# Shaping a nanobody against a YCII-related domain-containing protein

Our target is a YCII-related domain-containing protein: MFIVTITYTQPIEAIEARTVEHRAWLDQHVASGLIIAAGPMVPRTGGILVVRSGGTKEELETLLKDDPFQVHGLADYTVTEFKAGKLNAALAEFA

Our binder starts as this nanobody: EVQLVESGGGLVQAGGSLRLSCVASGIDVSKYLVAWYRQPPGNERDWVATIFGSMIAEADSVKGRFTVSRDNAKNTLYLQMNSLEPEDTATYYCWDQKNNIWGQGTLVTVSS

Backbone model:
């Protein structure tokens, strides 16, 4: 599984100008079964994506280049791969 | 220009099988997230299966019965549908996430 950490590098006004596009892009990937969960950090300095297993880190990094926040240079992305050695049964399909 | 063309739909009895094809042009199906969706009559479009690189995912409602695959040499996405039930009756669409492009759909009708 993967954790994607999005860290804003531009002012919140620039982030907000692209948030609708970004959320539409996220909605497509939640619907397609790729993204398990997505949302802003608390406090809002970035966002977190939780991504299903099965692909490679490099494949995911390539797909993330199409996120409007990356296209417009608004954030830094860090992809962390982990093995879900402990997993709640509700998430079994994503491992 | 990106184009997706589905085929292989038809009328089949419950318990039967069909294989759908989606021939792509203007994109490389080996590099992009592509998916099957279906729209039952009078309902919203539902996700069926996704393939992206090494990742394959199927909706719980079709898991074990449907298999998504691709042939990179033919630039074609497949949906193998087994153990079909009347609730699988829908128009089946291929989807390219990168460009947000849909095919025209192929109708699958499953009779009792």
């Amino acid at each position: 599984m993967f954790i994607v950490t999005i860290t804003y590098t531009q002012p919140i006004e620039a982030i907000e100008a692209r948030t609708v596009e970004h959320r539409a892009w996220l909605d497509q990937h939640v619907a397609s079964g790729l993204i398990i969960a997505a949302g802003p950090m608390v406090p809002r300095t970035g966002g977190i994506l939780v991504v299903r297993s099965g692909g490679t880190k490099e494949e995911l990094e390539t797909l993330l280049k199409d996120d409007p926040f990356q296209v417009h240079g608004l954030a830094d992305y860090t992809v962390t791969e982990f093995k879900a050695g402990k997993l709640n049964a509700a998430l079994a399909e994503f491992a | 220009e990106v184009q997706l063309v589905e085929s292989g739909g038809g009328l089949v009895q419950a318990g039967g099988s069909l294989r759908l094809s989606c021939v792509a042009s203007g994109i490389d199906v080996s590099k992009y997230l592509v998916a099957w969706y279906r729209q039952p009559p009078g309902n919203e479009r539902d996700w069926v299966a996704t393939i992206f690189g090494s990742m394959i995912a199927e909706a719980d409602s079709v898991k074990g019965r449907f298999t998504v695959s691709r042939d990179n040499a033919k630039n074609t996405l497949y949906l193998q549908m087994n153990s079909l039930e009347p609730e699988d009756t829908a128009t089946y669409y291929c989807w390219d996430q990168k460009n947000n492009i849909w095919g025209q759909g192929t109708l699958v009708t499953v009779s009792s």

Let's get to know the site. On the target, a helix carrying Gln28, His29 and Ser32 runs into a loop at Gly33 and Leu34. Nearby lie Phe2, a loop from Arg52 to Thr56, and a helical stretch bearing Glu59, Leu63 and Asp66. We number each chain sequentially, without an antibody scheme.

Every structure and outcome here is computed, and none has been checked by experiment. Each trial makes replacements in the best design so far, which we call the baseline.

## 1. p.Thr50Tyr

We begin in the binder's CDR2 with p.Thr50Tyr, and the result is a large predicted loss. Threonine hydrogen-bonds to the backbone of target Ser32. With tyrosine, the complex cannot be modelled reliably, so we can only suspect that the ring is too bulky. Threonine stays.

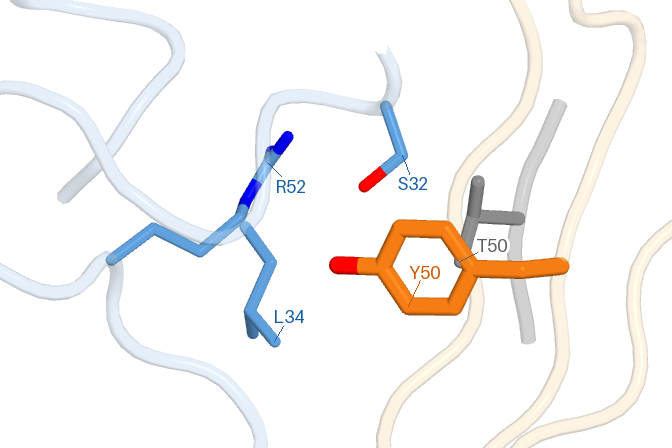
Here is p.Thr50Tyr, with the old side chain gray, the new one orange, and target Ser32, Leu34 and Arg52 blue. Here and below, any dashes link polar atoms that lie close in one sampled model; a bond that most other predictions lack is treated as absent in the text.

## 2. p.Trp95His

In CDR3, p.Trp95His ranks far worse than the baseline. Tryptophan rests against target Gln28, whereas histidine finds no lasting partner. Binder Gln97 picks up contact with Gln28, but apparently cannot stand in for the broad indole ring. We keep tryptophan.

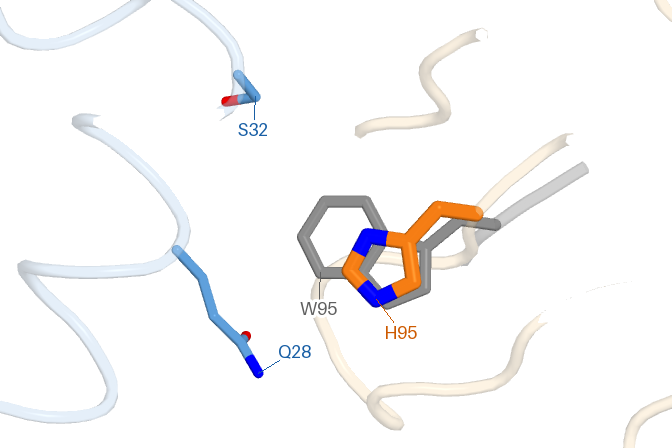
We see p.Trp95His beside target Gln28 and Ser32.

## 3. p.Met55Phe

Back in CDR2, p.Met55Phe is predicted to bind better. Methionine touches target Leu34, Arg52 and Gly54, with a backbone hydrogen bond to that glycine. Phenylalanine keeps Leu34 and Arg52 and reaches target Phe2, Ser53, Gly55 and Leu60.

The backbone bond goes, as does the packing of binder Leu33, so the ring's fuller fit in this partly hydrophobic patch probably outweighs both. This becomes the baseline.

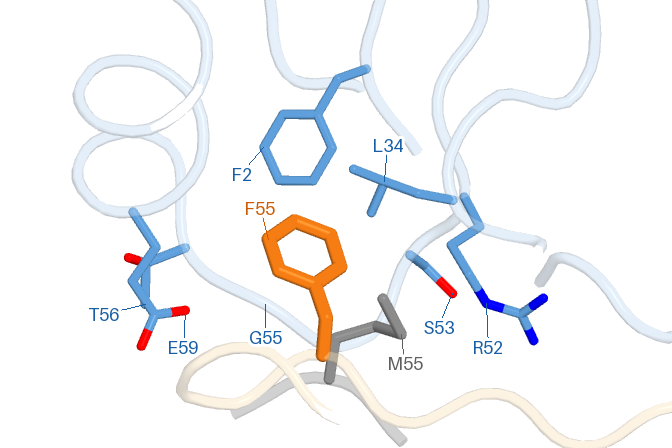
Target Phe2, Leu34, Arg52, Ser53 and Gly55 accompany p.Met55Phe.

## 4. p.Ser54Gly and p.Lys98Glu

Pairing p.Ser54Gly in CDR2 with p.Lys98Glu in CDR3 brings a large predicted loss. Glycine keeps the backbone hydrogen bond to target Glu59 but lacks serine's side-chain bond. Glutamate turns a salt bridge with target Asp66 into a meeting of negative charges.

The bonds to target Ser32 also vanish, although binder Lys63 gains a salt bridge to target Glu93. Repulsion is a plausible cause, but we cannot separate the replacements, and neither is kept.

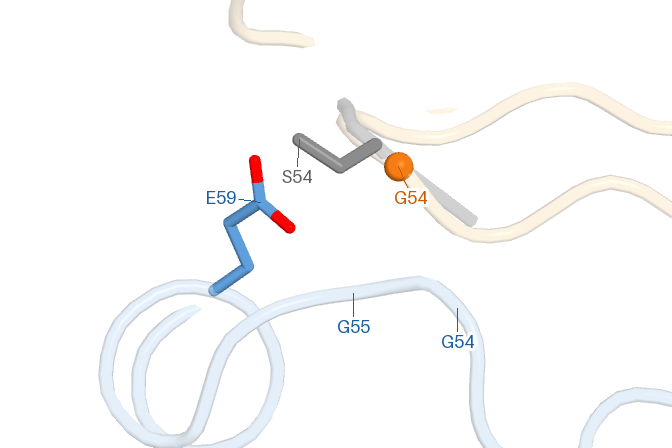
This view shows p.Ser54Gly with target Gly54, Gly55 and Glu59.

## 5. p.Ser54Asp

With p.Ser54Asp alone, we expect a much weaker binder. The backbone still bonds to target Glu59, but the hydroxyl that also bonded to it gives way to a carboxylate. The neighbouring acids probably repel each other, and the baseline stands.

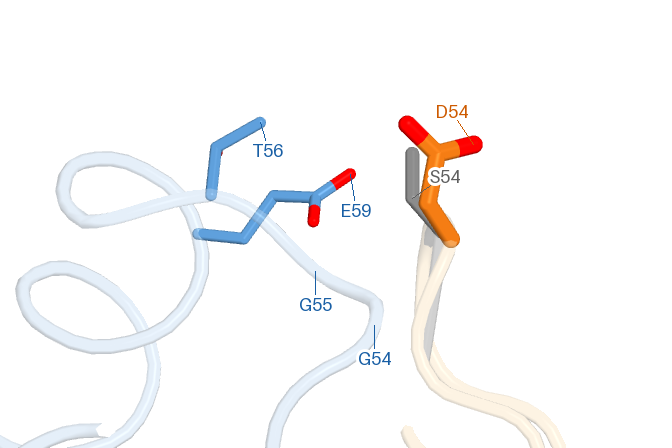
Here p.Ser54Asp appears with target Thr56 and Glu59.

## 6. p.Leu33Asp and p.Phe55Ile

Together, p.Leu33Asp in CDR1 and p.Phe55Ile in CDR2 rank far worse. Leucine only grazes the target in this baseline, while aspartate hydrogen-bonds to target His29 and Ser32. Isoleucine stays against target Leu34 and Arg52 but loses Phe2, Ser53 and Leu60.

Notice that new hydrogen bonds don't guarantee progress. The cost could lie in stripping water from a charge, in losing the ring, or in both. We drop the pair.

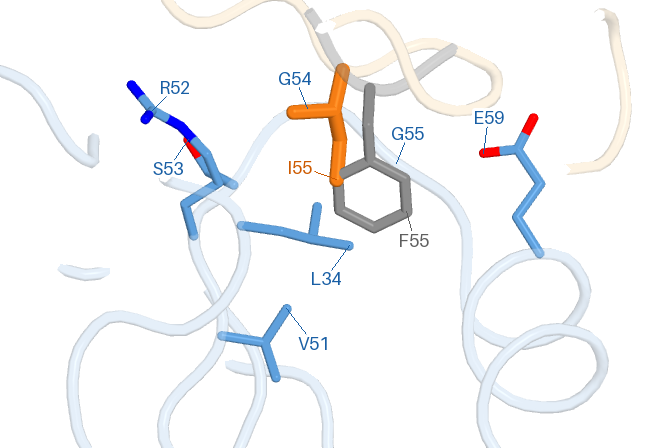
Target Leu34, Arg52, Gly54 and Gly55 are drawn around p.Phe55Ile.

## 7. p.Tyr32Arg and p.Phe52Tyr

Next come p.Tyr32Arg in CDR1 and p.Phe52Tyr in CDR2, giving a predicted gain. Binder position 32 has no stable contact before or after. At binder position 52, tyrosine preserves the ring's packing against target Glu59 and Leu63 and adds hydrogen bonds to their backbone. Elsewhere, binder Leu33 regains target Leu63, and binder Ala57 meets target Gly33.

The added hydroxyl is a tempting explanation, but no variant tests it alone. Both replacements enter the baseline.

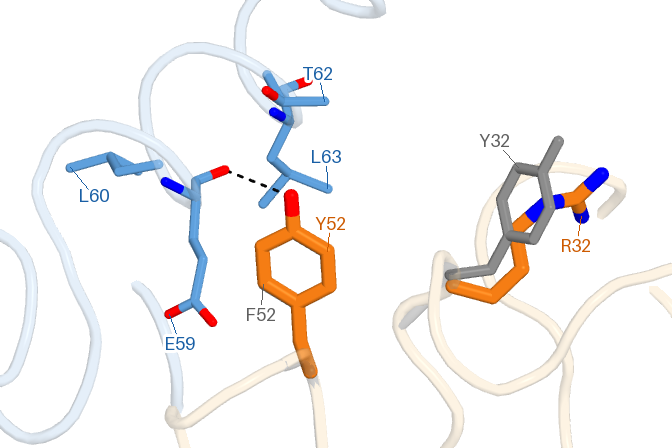
This close-up of p.Phe52Tyr and p.Tyr32Arg includes target Glu59, Leu60, Thr62 and Leu63.

## 8. p.Lys98Asn

The CDR3 replacement p.Lys98Asn is predicted to bind much worse. Lysine lies against target Asp66 and forms a salt bridge, while the shorter, neutral asparagine offers only a hydrogen bond. Binder Trp47 also loses its bond to target Ser32. As with the earlier glutamate, the missing positive charge seems to matter, and lysine remains.

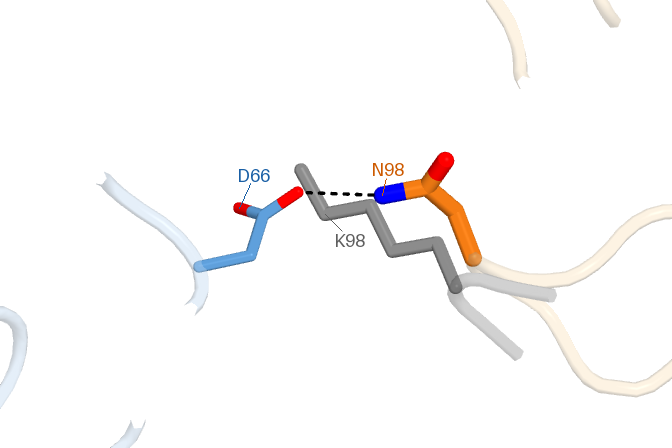
We see p.Lys98Asn with target Asp66.

## 9. p.Ser54Arg

With p.Ser54Arg, the ranking is essentially unchanged. Arginine retains the backbone bond to target Glu59 and trades serine's side-chain bond for packing against target Thr56 and Glu59. You might anticipate a salt bridge, but none appears. The trade looks even, so serine stays.

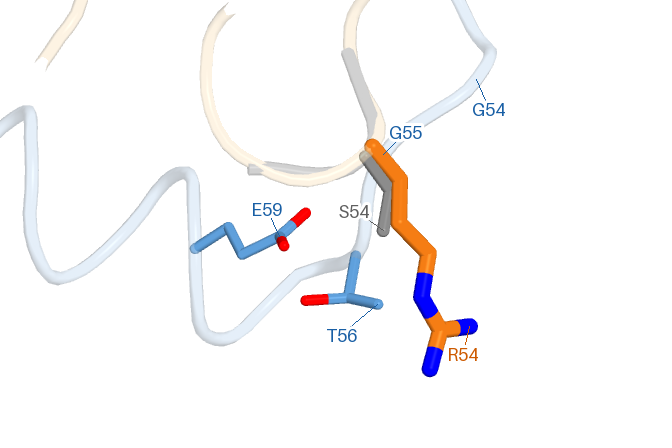
Target Gly54, Gly55, Thr56 and Glu59 frame p.Ser54Arg.

## 10. p.Phe55Tyr

Adding a hydroxyl through p.Phe55Tyr produces a predicted loss. The ring keeps most of its neighbours and gains a hydrogen bond to the backbone of target Thr56, but loses contact with target Glu59 and Leu60. Perhaps housing a polar group here costs more than the bond repays. We retain phenylalanine.

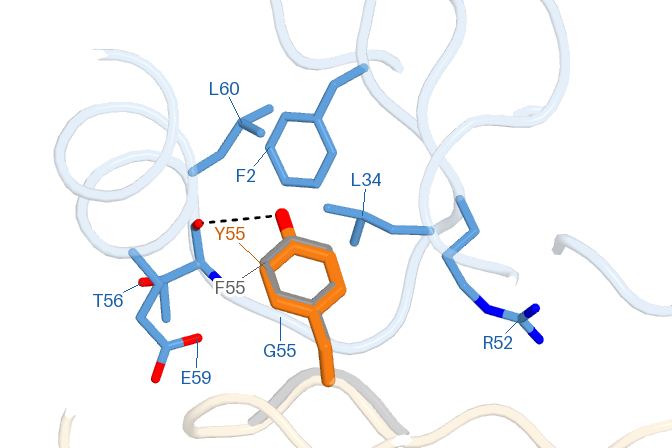
Here p.Phe55Tyr sits among target Phe2, Leu34, Thr56, Glu59 and Leu60.

## 11. p.Tyr52Trp and p.Ser54Gly

The CDR2 pair p.Tyr52Trp and p.Ser54Gly ranks far worse. In the baseline, both binder residues hydrogen-bond to target Glu59, and the tyrosine also bonds to target Leu63. The variant has no trustworthy placement, so its contacts cannot explain the result. Extra bulk or a looser loop might contribute, and neither replacement goes forward.

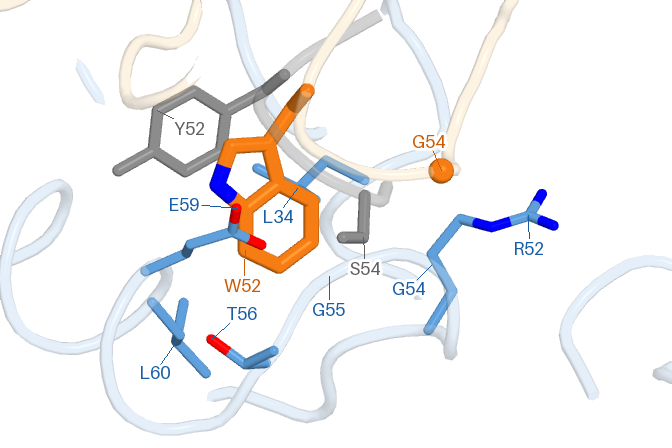
Both p.Tyr52Trp and p.Ser54Gly appear with target Leu34, Arg52, Glu59 and Leu60.

## 12. p.Ala57Phe

Further along CDR2, p.Ala57Phe is expected to make a stronger binder. Alanine touches target Gly33 and Arg52, and phenylalanine extends that contact to Leu34. Binder Phe55 now meets target Gly54, and binder Asp60 settles against target Glu93. The ring probably covers surface that a methyl group leaves open. This is our new baseline.

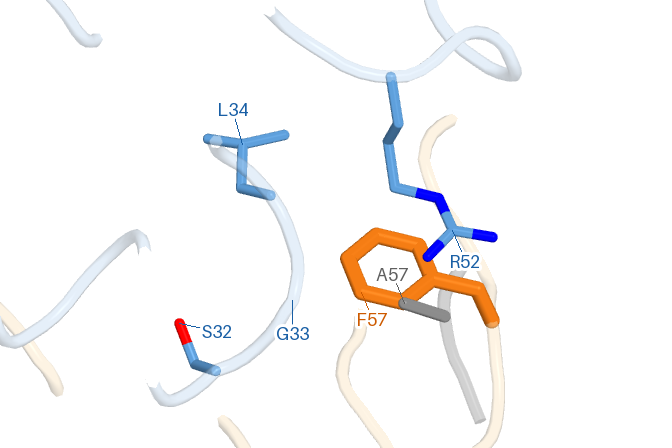
This view places p.Ala57Phe beside target Ser32, Gly33, Leu34 and Arg52.

## 13. p.Asn100Ser

In CDR3, p.Asn100Ser ranks about level with the baseline. Asparagine and serine each merely brush target Gln28, so there seems little at stake in this exchange. We leave asparagine in place.

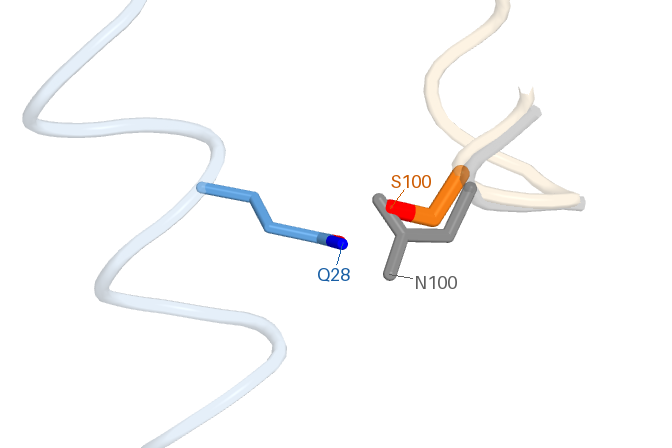
Target Gln28 is shown with p.Asn100Ser.

## 14. p.Phe57Thr

The design carrying p.Phe57Thr is predicted to bind worse. Threonine still touches target Gly33 and Arg52, and even hydrogen-bonds to the arginine. However, it loses target Leu34, and binder Asp60 no longer rests on target Glu93. Broad coverage appears more valuable than the polar bond, so the ring stays.

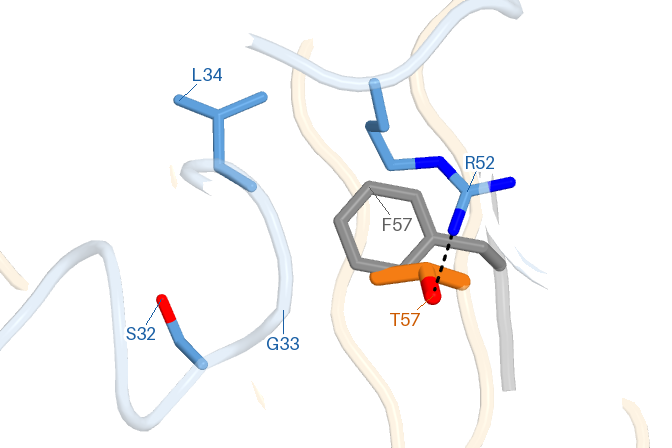
We see p.Phe57Thr near target Gly33, Leu34 and Arg52.

## 15. p.Phe57Gln and p.Trp95Tyr

Combining p.Phe57Gln with p.Trp95Tyr gives a large predicted loss. Glutamine keeps phenylalanine's partners and adds target Ser32, while tyrosine scarcely reaches target Gln28. Binder Trp47 and Thr50 both lose their hydrogen bonds to the Ser32 backbone.

This echoes the earlier loss of the binder's Trp95, though either replacement could be responsible. We take neither.

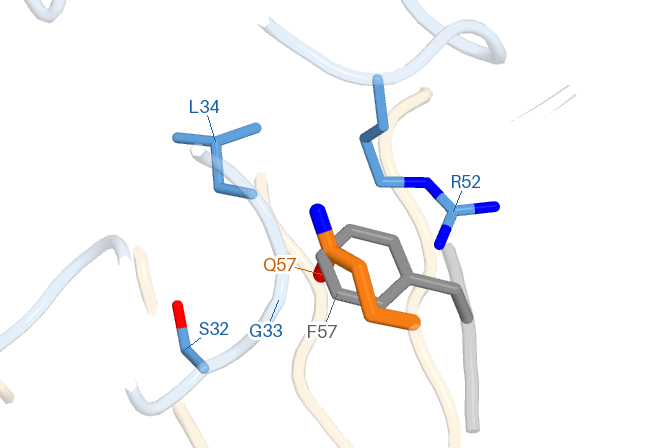
Here is p.Phe57Gln with target Ser32, Gly33, Leu34 and Arg52.

## 16. p.Leu33Thr and p.Phe55Leu

With p.Leu33Thr and p.Phe55Leu, the nanobody is expected to be a far weaker binder. In the baseline, binder Leu33 touches target Leu63, and binder Phe55 spans target Phe2, Leu34 and the Arg52 loop. The variant yields no dependable arrangement, so reduced hydrophobic packing is only a guess. The baseline holds.

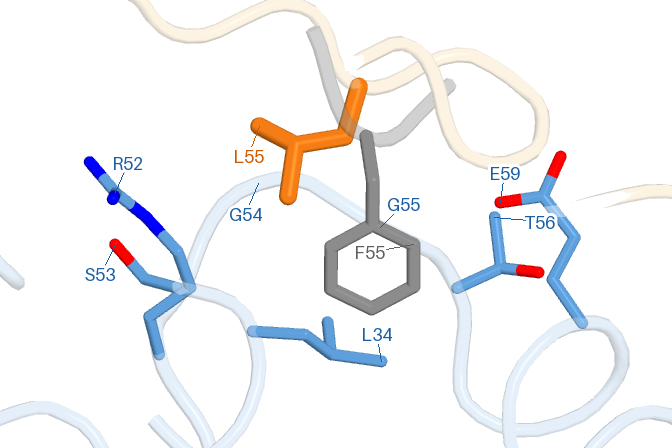
Target Leu34, Arg52, Ser53, Gly54 and Gly55 accompany p.Phe55Leu.

## 17. p.Phe57Arg

The replacement p.Phe57Arg ranks far worse. Arginine forms a salt bridge with target Glu93, but gives up target Gly33 and Leu34 and brings its positive charge alongside target Arg52. Binder Trp47 also loses target Ala31. Repulsion and lost packing plausibly outweigh the bridge, and we keep phenylalanine.

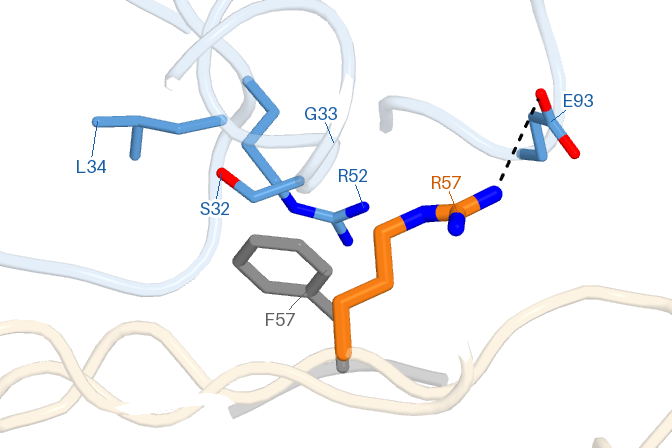
This close-up shows p.Phe57Arg with target Gly33, Leu34, Arg52 and Glu93.

## What this target wants

Our best design carries p.Tyr32Arg, p.Phe52Tyr, p.Met55Phe and p.Ala57Phe. It ranks far better than the start, and its interface is predicted with confidence.

Here is its sequence: EVQLVESGGGLVQAGGSLRLSCVASGIDVSKRLVAWYRQPPGNERDWVATIYGSFIFEADSVKGRFTVSRDNAKNTLYLQMNSLEPEDTATYYCWDQKNNIWGQGTLVTVSS

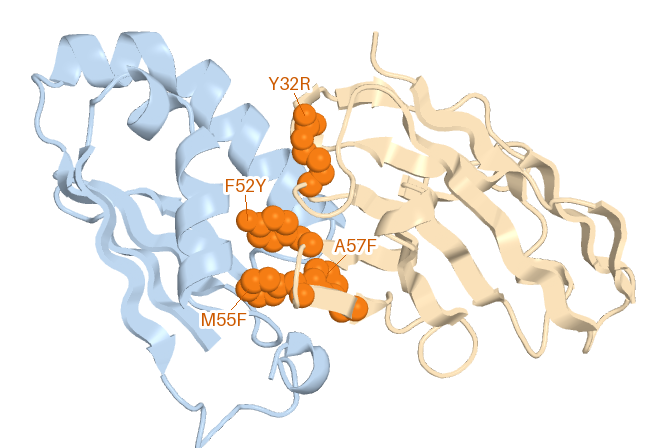
The whole complex shows the target in pale blue and the binder in pale orange, with side chains changed from the start as orange spheres.

So what should you take away? The predictions favor an aromatic CDR2. They prefer phenylalanine at binder positions 55 and 57, both against target Leu34 and Arg52. Binder Tyr52 bonds to the backbone of target Glu59 and Leu63, although its gain comes jointly with binder Arg32.

Around that core, they favor small, polar Thr50, which joins framework Trp47 in bonding to target Ser32. In CDR3, they favor broad Trp95, which shares target Gln28 with binder Gln97, and positive Lys98 opposite target Asp66. Binder position 54 accepts serine or arginine, and position 100 accepts asparagine or serine.

They disfavor acids facing target Glu59 or Asp66, a positive charge beside target Arg52, a bulky ring at binder position 50, and a smaller ring at 95. At binder positions 55 and 57, they favor keeping nonpolar packing over trading it for a hydrogen bond or salt bridge.